Engineer: The site on UPF0310 protein SAMN04488554_3672, an actinomycete protein, poses a mixed problem: greasy patches lie beside arginines, so a binder must bury oily side chains without stranding charge. The binder is a nanobody, numbered sequentially along the chain shown, as is the target.
Target sequence: MTYWVNTVCLDHARVGVREGIVQADHGKPDRLRRLARGDGIVLYSPRTSMRSGTPVQEFTALGHVTDEECYQVQLTATFHPWRRHVNWYRVDPAPVAGLRDRLSFVPEGRSWGMPFRRGLLTIPAADFATIARAMNSSPAMGWAARCRPNELEPRRSSGRRRTVRS
Starting binder: EVQLAESGGGLVEPGGSLRLSCAASGRIFILFEMGWGRQAPGKQRELVATITSDGSTEYVDSVKGRFTISRDNAKNTVYLQMNSLKPEDTAVYYCNALYVDGDLRLRMSWGQGTQVTVSS

Predicted starting complex, target first:
């Protein structure tokens, strides 16, 4: 199983999630063909739109590839992108700012954004897990408390989530 | 949905060893990672060791070389072998799982905890 980051603006990420798909490389198939069924994929959105949006800088979707082969669609008369099917999970977005020092594929300093410019790249399983932990949407306190004697779950009135301490 | 059953805590002298175990059960669509966290009195919970489904491990610096995380995929069970225990390892140890549930929701669950006390 291989783990991937795909860089897309937030607007395109939302379309991909709604349609259950991923695209890369201006709709070309070559790198999409490297995705195997069951591979993990996370979307990173630097901004809201491709040319003029505002900064987002968040991981915005997480899922796994469900098909064996690329397929092509006709979106317009002149744009016929290749796609893969993805099962996108229910997640919360996570800012990269709190994570980039914990991600081995992200360099330190001003160059931290360089890997994301590649568009579609493999990442270590540990980095994928770090991103996924930050994107979890469970009411973790309630789950822990119900399983064992020490914690509170129904206290939604107390802290929001334990995202800052996991 | 997912139940985490921890065992193996106890009282041990400095320099001693303990082995913690945790079994995950329930409806799991994908299990990404299991691990162990700990919370000492008056401190925040910290992640101690993690293991991904493909066997990649990570440890906090304070336990490297002393603790070993391992898993039994057939039993959905994770183990923490703790050697050369020190008084500062005294904490409640919690099992952790990162998984996708049957509703395709990414979730993170913690167990009830097991007490580890290192004292002479």
């Amino acid at each position: 199983m291989t783990y991937w980051v795909n860089t897309v603006c937030l607007d395109h990420a939302r379309v991909g999630v709604r349609e259950g798909i991923v695209q890369a490389d201006h709709g070309k198939p070559d790198r999409l063909r490297r995705l195997a069924r069951g591979d993990g994929i996370v979307l990173y959105s630097p901004r809201t739109s491709m040319r003029s949006g505002t900064p987002v800088q968040e991981f915005t979707a997480l899922g796994h590839v469900t098909d064996e082969e690329c397929y092509q669609v006709q979106l317009t008369a002149t744009f016929h992108p290749w796609r893969r099917h993805v099962n996108w999970y229910r997640v919360d977005p996570a800012p990269v700012a709190g994570l980039r020092d914990r991600l081995s594929f992200v360099p330190e300093g001003r160059s931290w954004g360089m890997p994301f410019r590649r568009g579609l790249l493999t990442i270590p399983a540990a980095d994928f897990a770090t991103i996924a932990r930050a994107m979890n949407s469970s009411p973790a306190m309630g789950w822990a408390a119900r399983c064992r004697p020490n914690e509170l779950e129904p206290r939604r009135s107390s802290g929001r989530r334990r995202t800052v301490r996991s | 949905e997912v139940q985490l059953a921890e065992s193996g805590g106890g009282l041990v002298e400095p320099g001693g060893s303990l082995r913690l175990s945790c079994a995950a059960s329930g409806r799991i669509f994908i299990l990404f990672e299991m691990g162990w966290g700990r919370q000492a009195p008056g401190k925040q919970r910290e992640l101690v060791a993690t293991i991904t489904s493909d066997g990649s491990t990570e440890y906090v610096d304070s336990v490297k070389g002393r603790f070993t995380i391992s898993r039994d995929n057939a039993k959905n069970t994770v183990y923490l072998q703790m050697n050369s225990l020190k008084p500062e390892d005294t904490a409640v140890y919690y099992c952790n799982a990162l998984y996708v549930d049957g509703d395709l929701r990414l979730r993170m669950s913690w167990g009830q905890g097991t007490q580890v006390t290192v004292s002479s």

Analyst: One caution first: every structure and every verdict on binding here comes from computation, not from an experiment. In the starting model, binder F29 and I30 pack on target H64, and F32 on Y89 and F128. Binder E33 forms a salt bridge with target R133, which also takes an H-bond from N96. The third loop, CDR3, supplies most of the remaining contact.

Engineer: Start there, with L106G. Binder L106 packs on target L62, V91, A132, M135 and N136, and its backbone H-bonds with the backbones of R90 and S137. Is the complex more or less stable with glycine?

Analyst: Much less stable, by prediction, so the starting design stays the incumbent. The model settles on no reliable pose, so new contacts can't be read. Glycine has no side chain to cover that greasy patch, which probably matters.

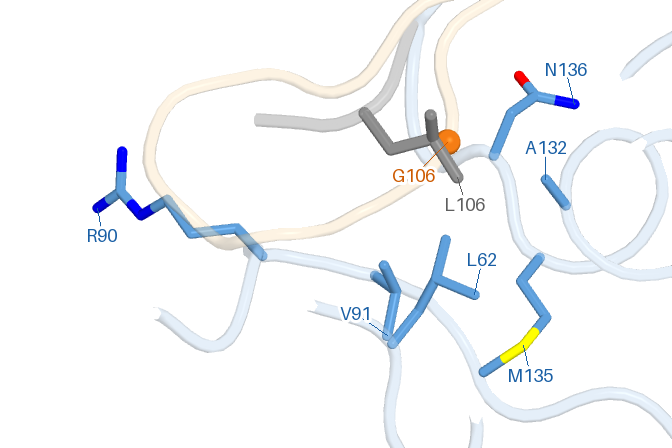
L106G in close-up, with the old side chain gray, the new one orange and target residues including L62, V91 and A132 blue. Throughout, dashed lines are the polar contacts of just the one model drawn; the text follows the consensus of the predictions, so the two can differ.

Engineer: The next round pairs I30L with R105S. I30, in CDR1, packs on target H64; R105, in CDR3, packs on target R90 despite the like charge. How does the pair stack up against the incumbent?

Analyst: Roughly level in the predictions, so the incumbent stays. L30 only grazes target Y89, and S105 sits loosely near R90 and S137. The pose shifts and N96 loses its H-bond to R133. Relief from the like charges may offset lost contact, but the pair can't be separated.

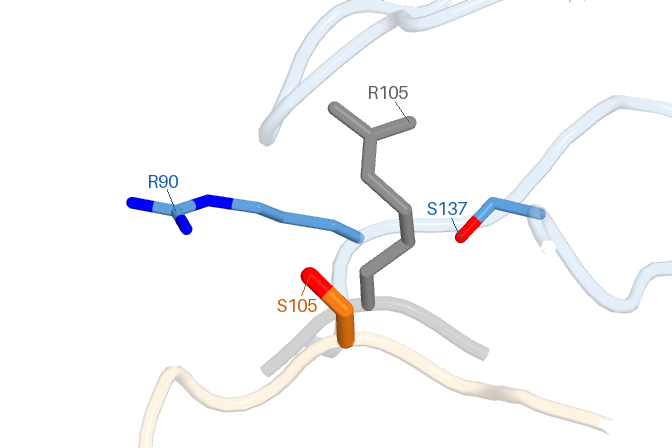
R105S in close-up, with target residues R90 and S137.

Engineer: Now L98Q with D103T, both in CDR3. L98 packs on target A132 and R133, while D103 has only slight contact with R90. Does the pair strengthen the binder's hold?

Analyst: No, the predicted binding gets much weaker, and the incumbent stays. Again there is no trustworthy pose. Polar glutamine suits a greasy contact less well than leucine, a plausible cause, though D103T could contribute.

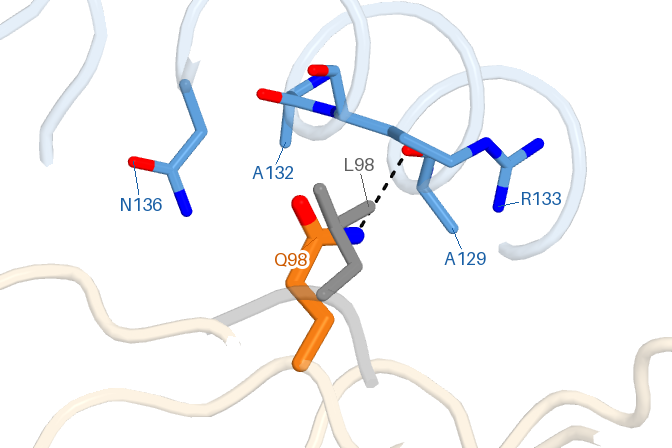
L98Q in close-up, with target residues A129, A132, R133 and N136.

Engineer: M108L comes next. M108 packs on target R133 and N136, and its backbone H-bonds to S138. Does the variant bind more tightly or more loosely than the incumbent?

Analyst: More tightly, according to the model, so M108L is carried forward. L108 keeps all of those contacts. The pose shifts, L98 gains packing on target A129, and N96 loses its H-bond to R133. That extra greasy contact may help, but the contacts don't fully explain the gain.

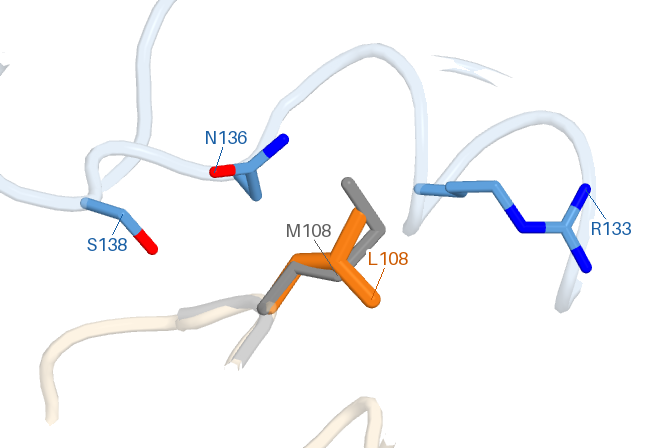
M108L in close-up, with target residues R133, N136 and S138.

Engineer: With L108 in place, the mutations are L98W and R107Q. L98 now packs on target A129, A132 and R133; R107 lies loosely against N136, S138 and P139. Is binding higher or lower?

Analyst: Much lower, the predictions say, and the incumbent stays. W98 packs on R133, N136 and M141 but leaves A129 and A132. L106 loses its backbone H-bonds with R90 and S137, though L47 and E58 gain packing on W143. Tryptophan's bulk may disturb the fit; R107Q clouds the verdict.

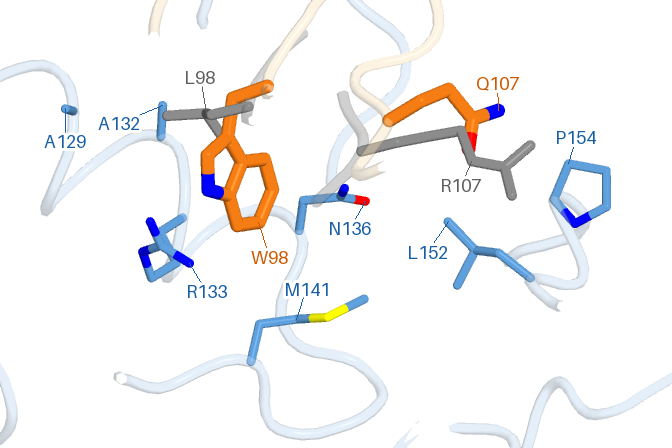
L98W and R107Q in close-up, with target residues including A129, A132, R133 and M141.

Engineer: Next, E33F with L104I. E33, in CDR1, holds the salt bridge with target R133, and the backbone of L104 H-bonds with that of R90. More stable or less?

Analyst: Much less stable as modelled, so the incumbent stays. F33 packs on A129 and R133, and I104 on N87. F32 gains M1 and Y3, yet L98 comes away from A129 and R133. Phenylalanine can't replace E33's negative charge opposite an arginine, a likely cost, although L104I came along too.

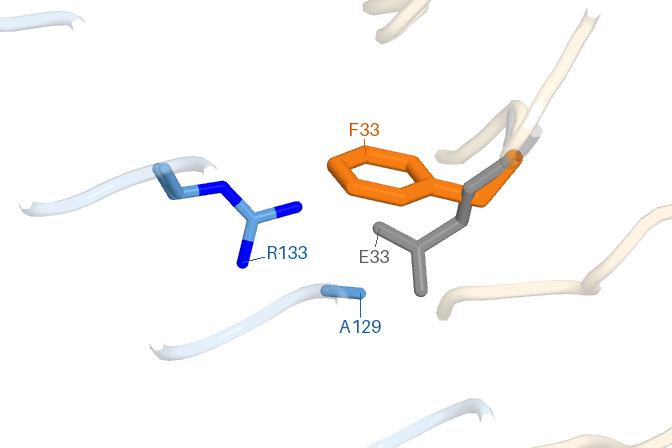
E33F in close-up, with target residues A129 and R133.

Engineer: Then L104K and L106F together. L104 still has its backbone H-bond with R90. L106 packs on target V91, A132, M135 and N136, with backbone H-bonds to R90 and S137. How does this variant compare with the incumbent?

Analyst: Ahead of it, on the computed ranking, and both mutations are carried forward. F106 packs on L62, Y89, V91, A132 and N136, while K104 merely brushes N87 and Y89. Those backbone H-bonds disappear, but I30 reaches M1, F32 reaches Y3 and L47 packs on R133. The broad aromatic ring may suit this greasy patch; the pair doesn't show which mutation matters more.

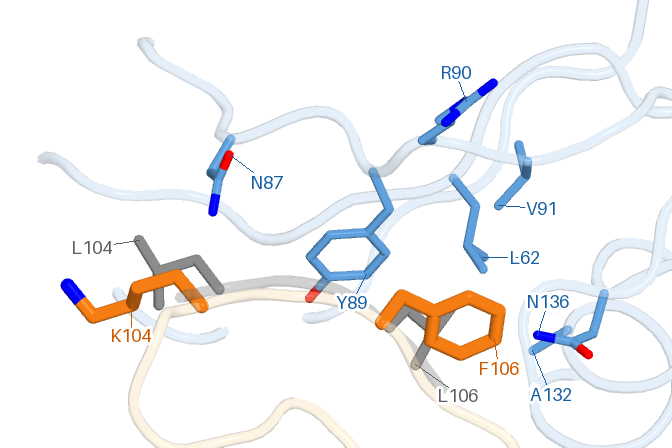
L106F and L104K in close-up, with target residues including L62, N87, Y89 and V91.

Engineer: Now Y59L and F106E. Y59, in CDR2, has only light contact with target W143; F106 covers the patch just described. Does this strengthen the hold?

Analyst: No, it is predicted to weaken binding greatly, and the incumbent stays. The binder adopts a different pose. L59 has no steady target contact, while E106 packs on P139 and H-bonds to the backbone of A140. A charged side chain is a poor match for the greasy patch, which may explain the move, but Y59L is not excluded.

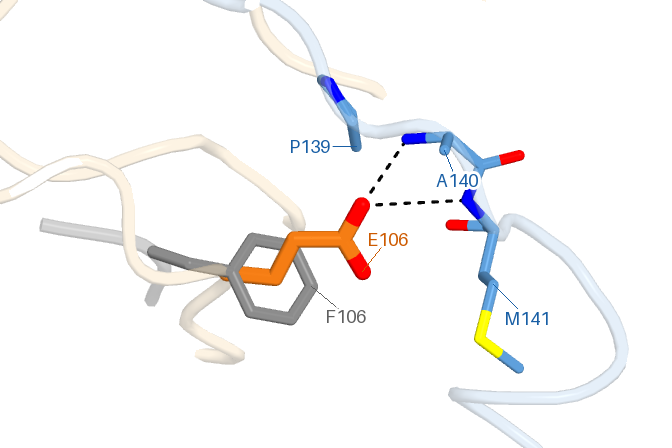
F106E in close-up, with target residues P139, A140 and M141.

Engineer: A single mutation: I30F. I30 packs on target M1 and H64. Tighter or looser than the incumbent?

Analyst: Much looser, the model suggests, so I30 stays. No pose emerges with confidence. Phenylalanine is greasy too, so its larger size is the likelier difficulty.

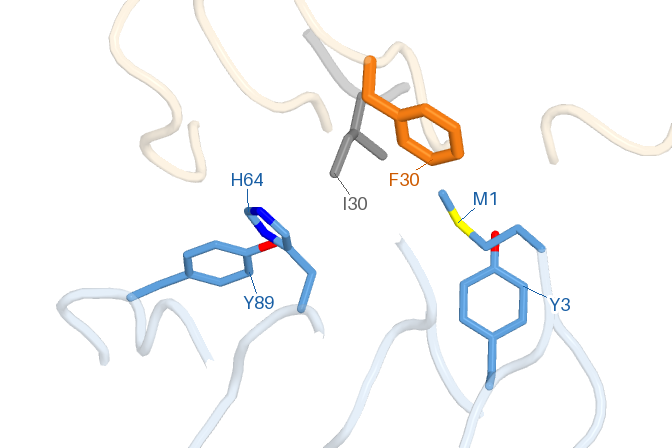
I30F in close-up, with target residues M1, Y3, H64 and Y89.

Engineer: L31N and G102S next. L31 is in CDR1 and G102 in CDR3, and neither has steady contact with the target. Is binding higher or lower?

Analyst: Lower, in the predictions, and the incumbent stays. N31 and S102 make no steady target contact either, so the contacts leave this result unexplained.

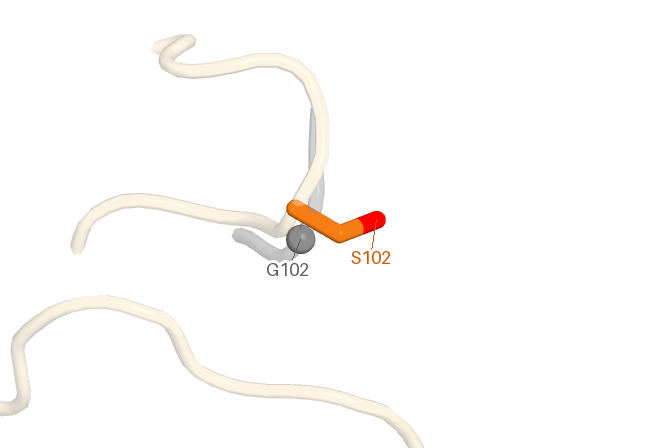
G102S in close-up, with no target residue close enough to be drawn.

Engineer: V100Y, then. V100 packs on target Y89. Does tyrosine make the complex more or less stable?

Analyst: Much less stable, by the model's estimate, so V100 remains. Y100 keeps Y89 and adds N136, but the pose shifts: L98 loses A132, F106 loses V91 and L108 loses N136. The larger side chain probably crowds its neighbors.

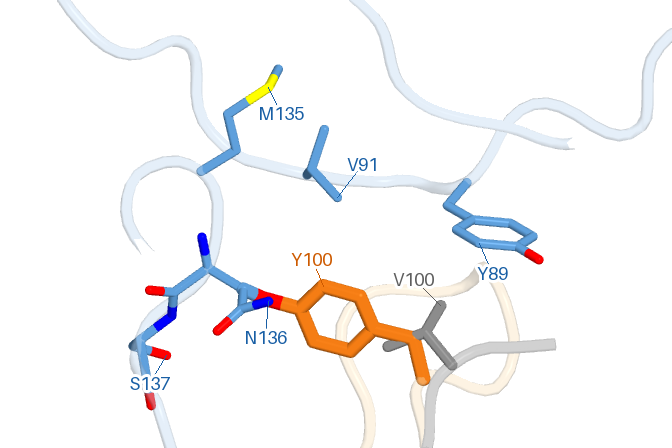
V100Y in close-up, with target residues including Y89, V91, M135 and N136.

Engineer: T50V and F106T come as a pair. T50, in CDR2, packs on target W143, and F106 packs on L62, Y89, V91, A132 and N136. How do they stack up?

Analyst: Behind the incumbent in predicted binding, so it stays. V50 packs on W143 and R146, but T106 has no steady target contact, and the pose is different. Threonine is smaller and more polar than phenylalanine, which may cost the greasy anchor; T50V's share is unknown.

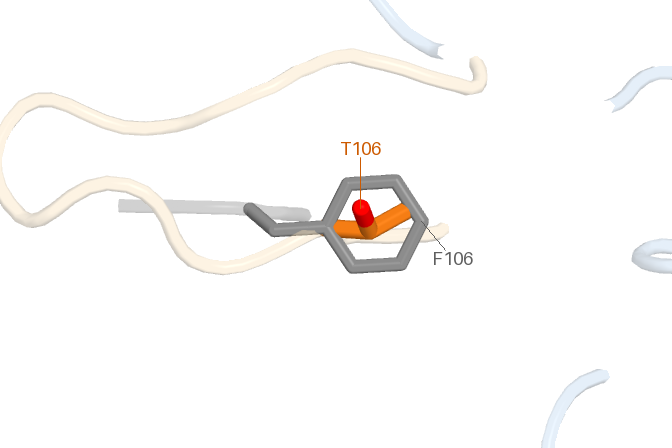
F106T in close-up, with no target residue close enough to be drawn.

Engineer: And F106I alone, starting from those same F106 contacts? Does it strengthen binding?

Analyst: No, binding becomes much weaker in the predictions, and F106 stays. I106 packs on the same five residues and even has backbone H-bonds with R90 and S137, while K104 gains an H-bond to N87. Elsewhere, I30 loses M1, F32 loses Y3 and L47 loses R133. Losing the aromatic ring may matter, but local contacts alone don't explain the drop.

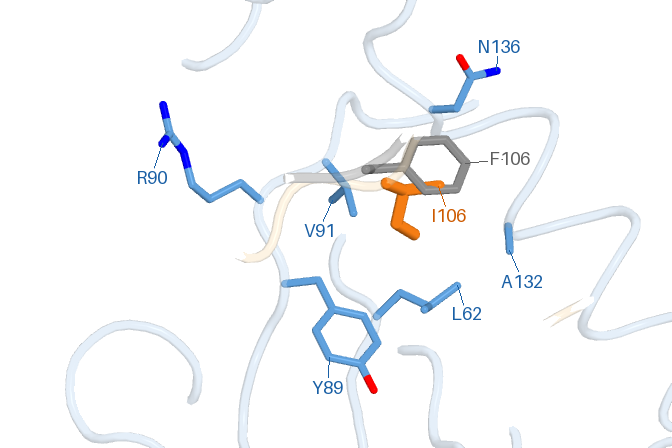
F106I in close-up, with target residues including L62, Y89, V91 and A132.

Engineer: Over to CDR2, with E58K. E58 packs on target W143. Does lysine bind more tightly or more loosely?

Analyst: More tightly, as predicted, and E58K is carried forward. K58 H-bonds to the backbone of R102 and to T130, and packs on A126. Lysine's long, polar-tipped side chain plausibly suits that mix.

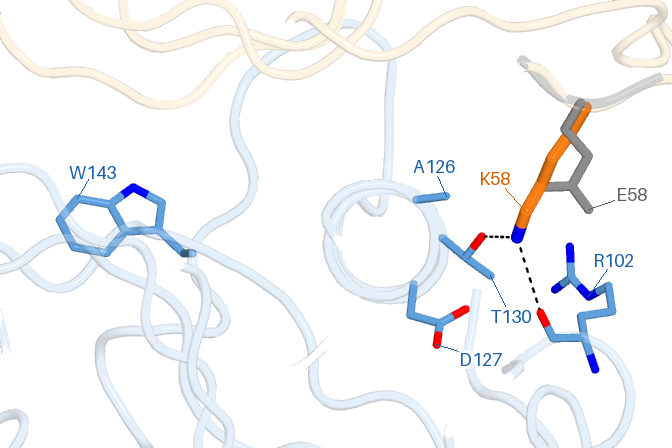
E58K in close-up, with target residues including R102, A126, T130 and W143.

Engineer: D54K with V100I now. D54, in CDR2, just grazes target A125, and V100 packs on Y89. Higher or lower binding?

Analyst: Much lower, on the computed ranking, so the incumbent stays. The model offers no dependable pose. D54K reverses a charge and V100I adds bulk; either could be responsible.

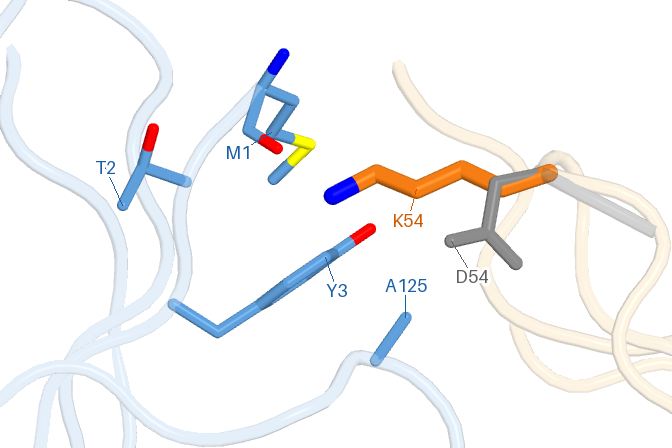
D54K in close-up, with target residues M1, T2, Y3 and A125.

Engineer: Back to position 98 with L98G. L98 packs on target A129 and R133. More stable or less?

Analyst: Much less stable, by prediction, and L98 stays. The pose is different, with G98 only skirting R146. Without a side chain, glycine probably gives up the greasy contact.

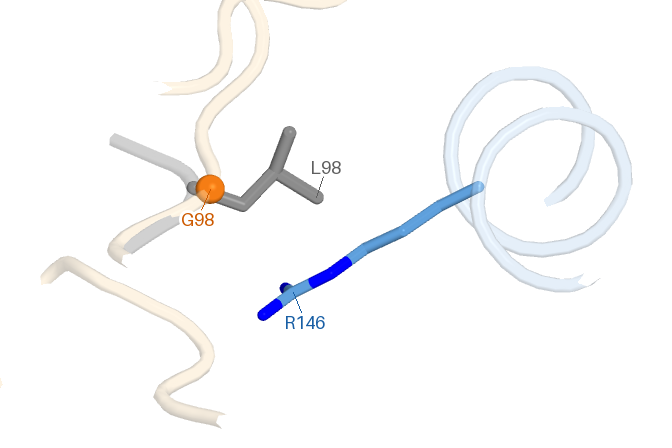
L98G in close-up, with target residue R146.

Engineer: And L98T, at the same contacts with A129 and R133? How does it compare?

Analyst: Far behind the incumbent, the predictions indicate, so L98 is kept. There is no convincing pose to read. Threonine is smaller and more polar than leucine, which likely leaves the contact poorly filled.

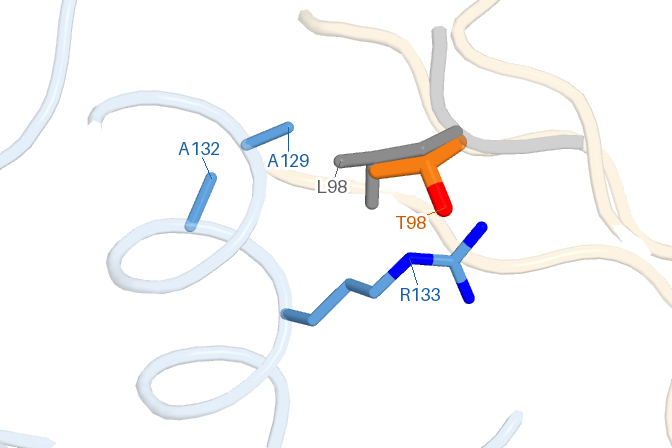
L98T in close-up, with target residues A129, A132 and R133.

Engineer: Which design stands as the overall best?

Analyst: The one carrying M108L, L104K, L106F and E58K, predicted to bind far better than the start.
Final binder: EVQLAESGGGLVEPGGSLRLSCAASGRIFILFEMGWGRQAPGKQRELVATITSDGSTKYVDSVKGRFTISRDNAKNTVYLQMNSLKPEDTAVYYCNALYVDGDKRFRLSWGQGTQVTVSS

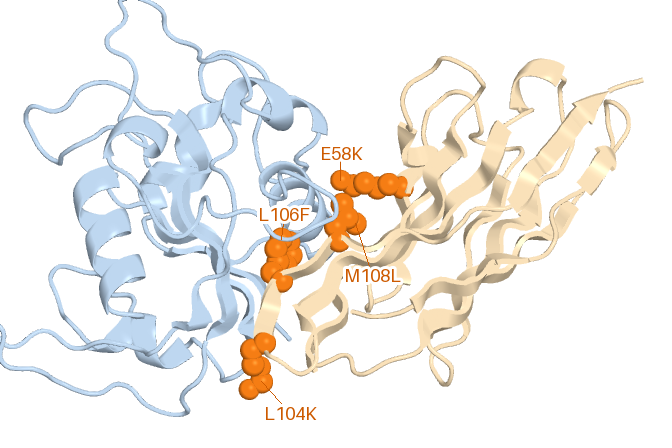
The whole final complex, with the target pale blue, the binder pale orange and the side chains that differ from the start shown as orange spheres.

Engineer: What does this target want from a binder?

Analyst: The predictions favor a greasy CDR3 core with polar groups placed around it. At 106, they favor phenylalanine over the target's L62, Y89, V91 and A132. Leucine served in the start, but glycine and isoleucine each fare much worse alone, and glutamate and threonine also lose ground, though in pairs. At 98, leucine suits A129 and R133: glycine and threonine fail alone, while glutamine and tryptophan fail in company.

At 100, compact valine against Y89 looks best; tyrosine is much worse, and isoleucine was tried only beside D54K. Leucine is favored at 108. At 30, isoleucine suits M1 and H64, phenylalanine looks too large, and leucine was level only alongside R105S.

For polar contacts, keep E33 facing R133, with the caveat that its loss was tested only with L104I. Lysine at 58 is favored for reaching R102's backbone and T130. K104 makes a backbone H-bond to N87 in the final model, but its benefit was never separated from F106's. Avoid polar or undersized replacements in the greasy core, and extra bulk at 30 or 100. Finally, L31N with G102S warns that residues away from the interface can matter for reasons the contacts don't show.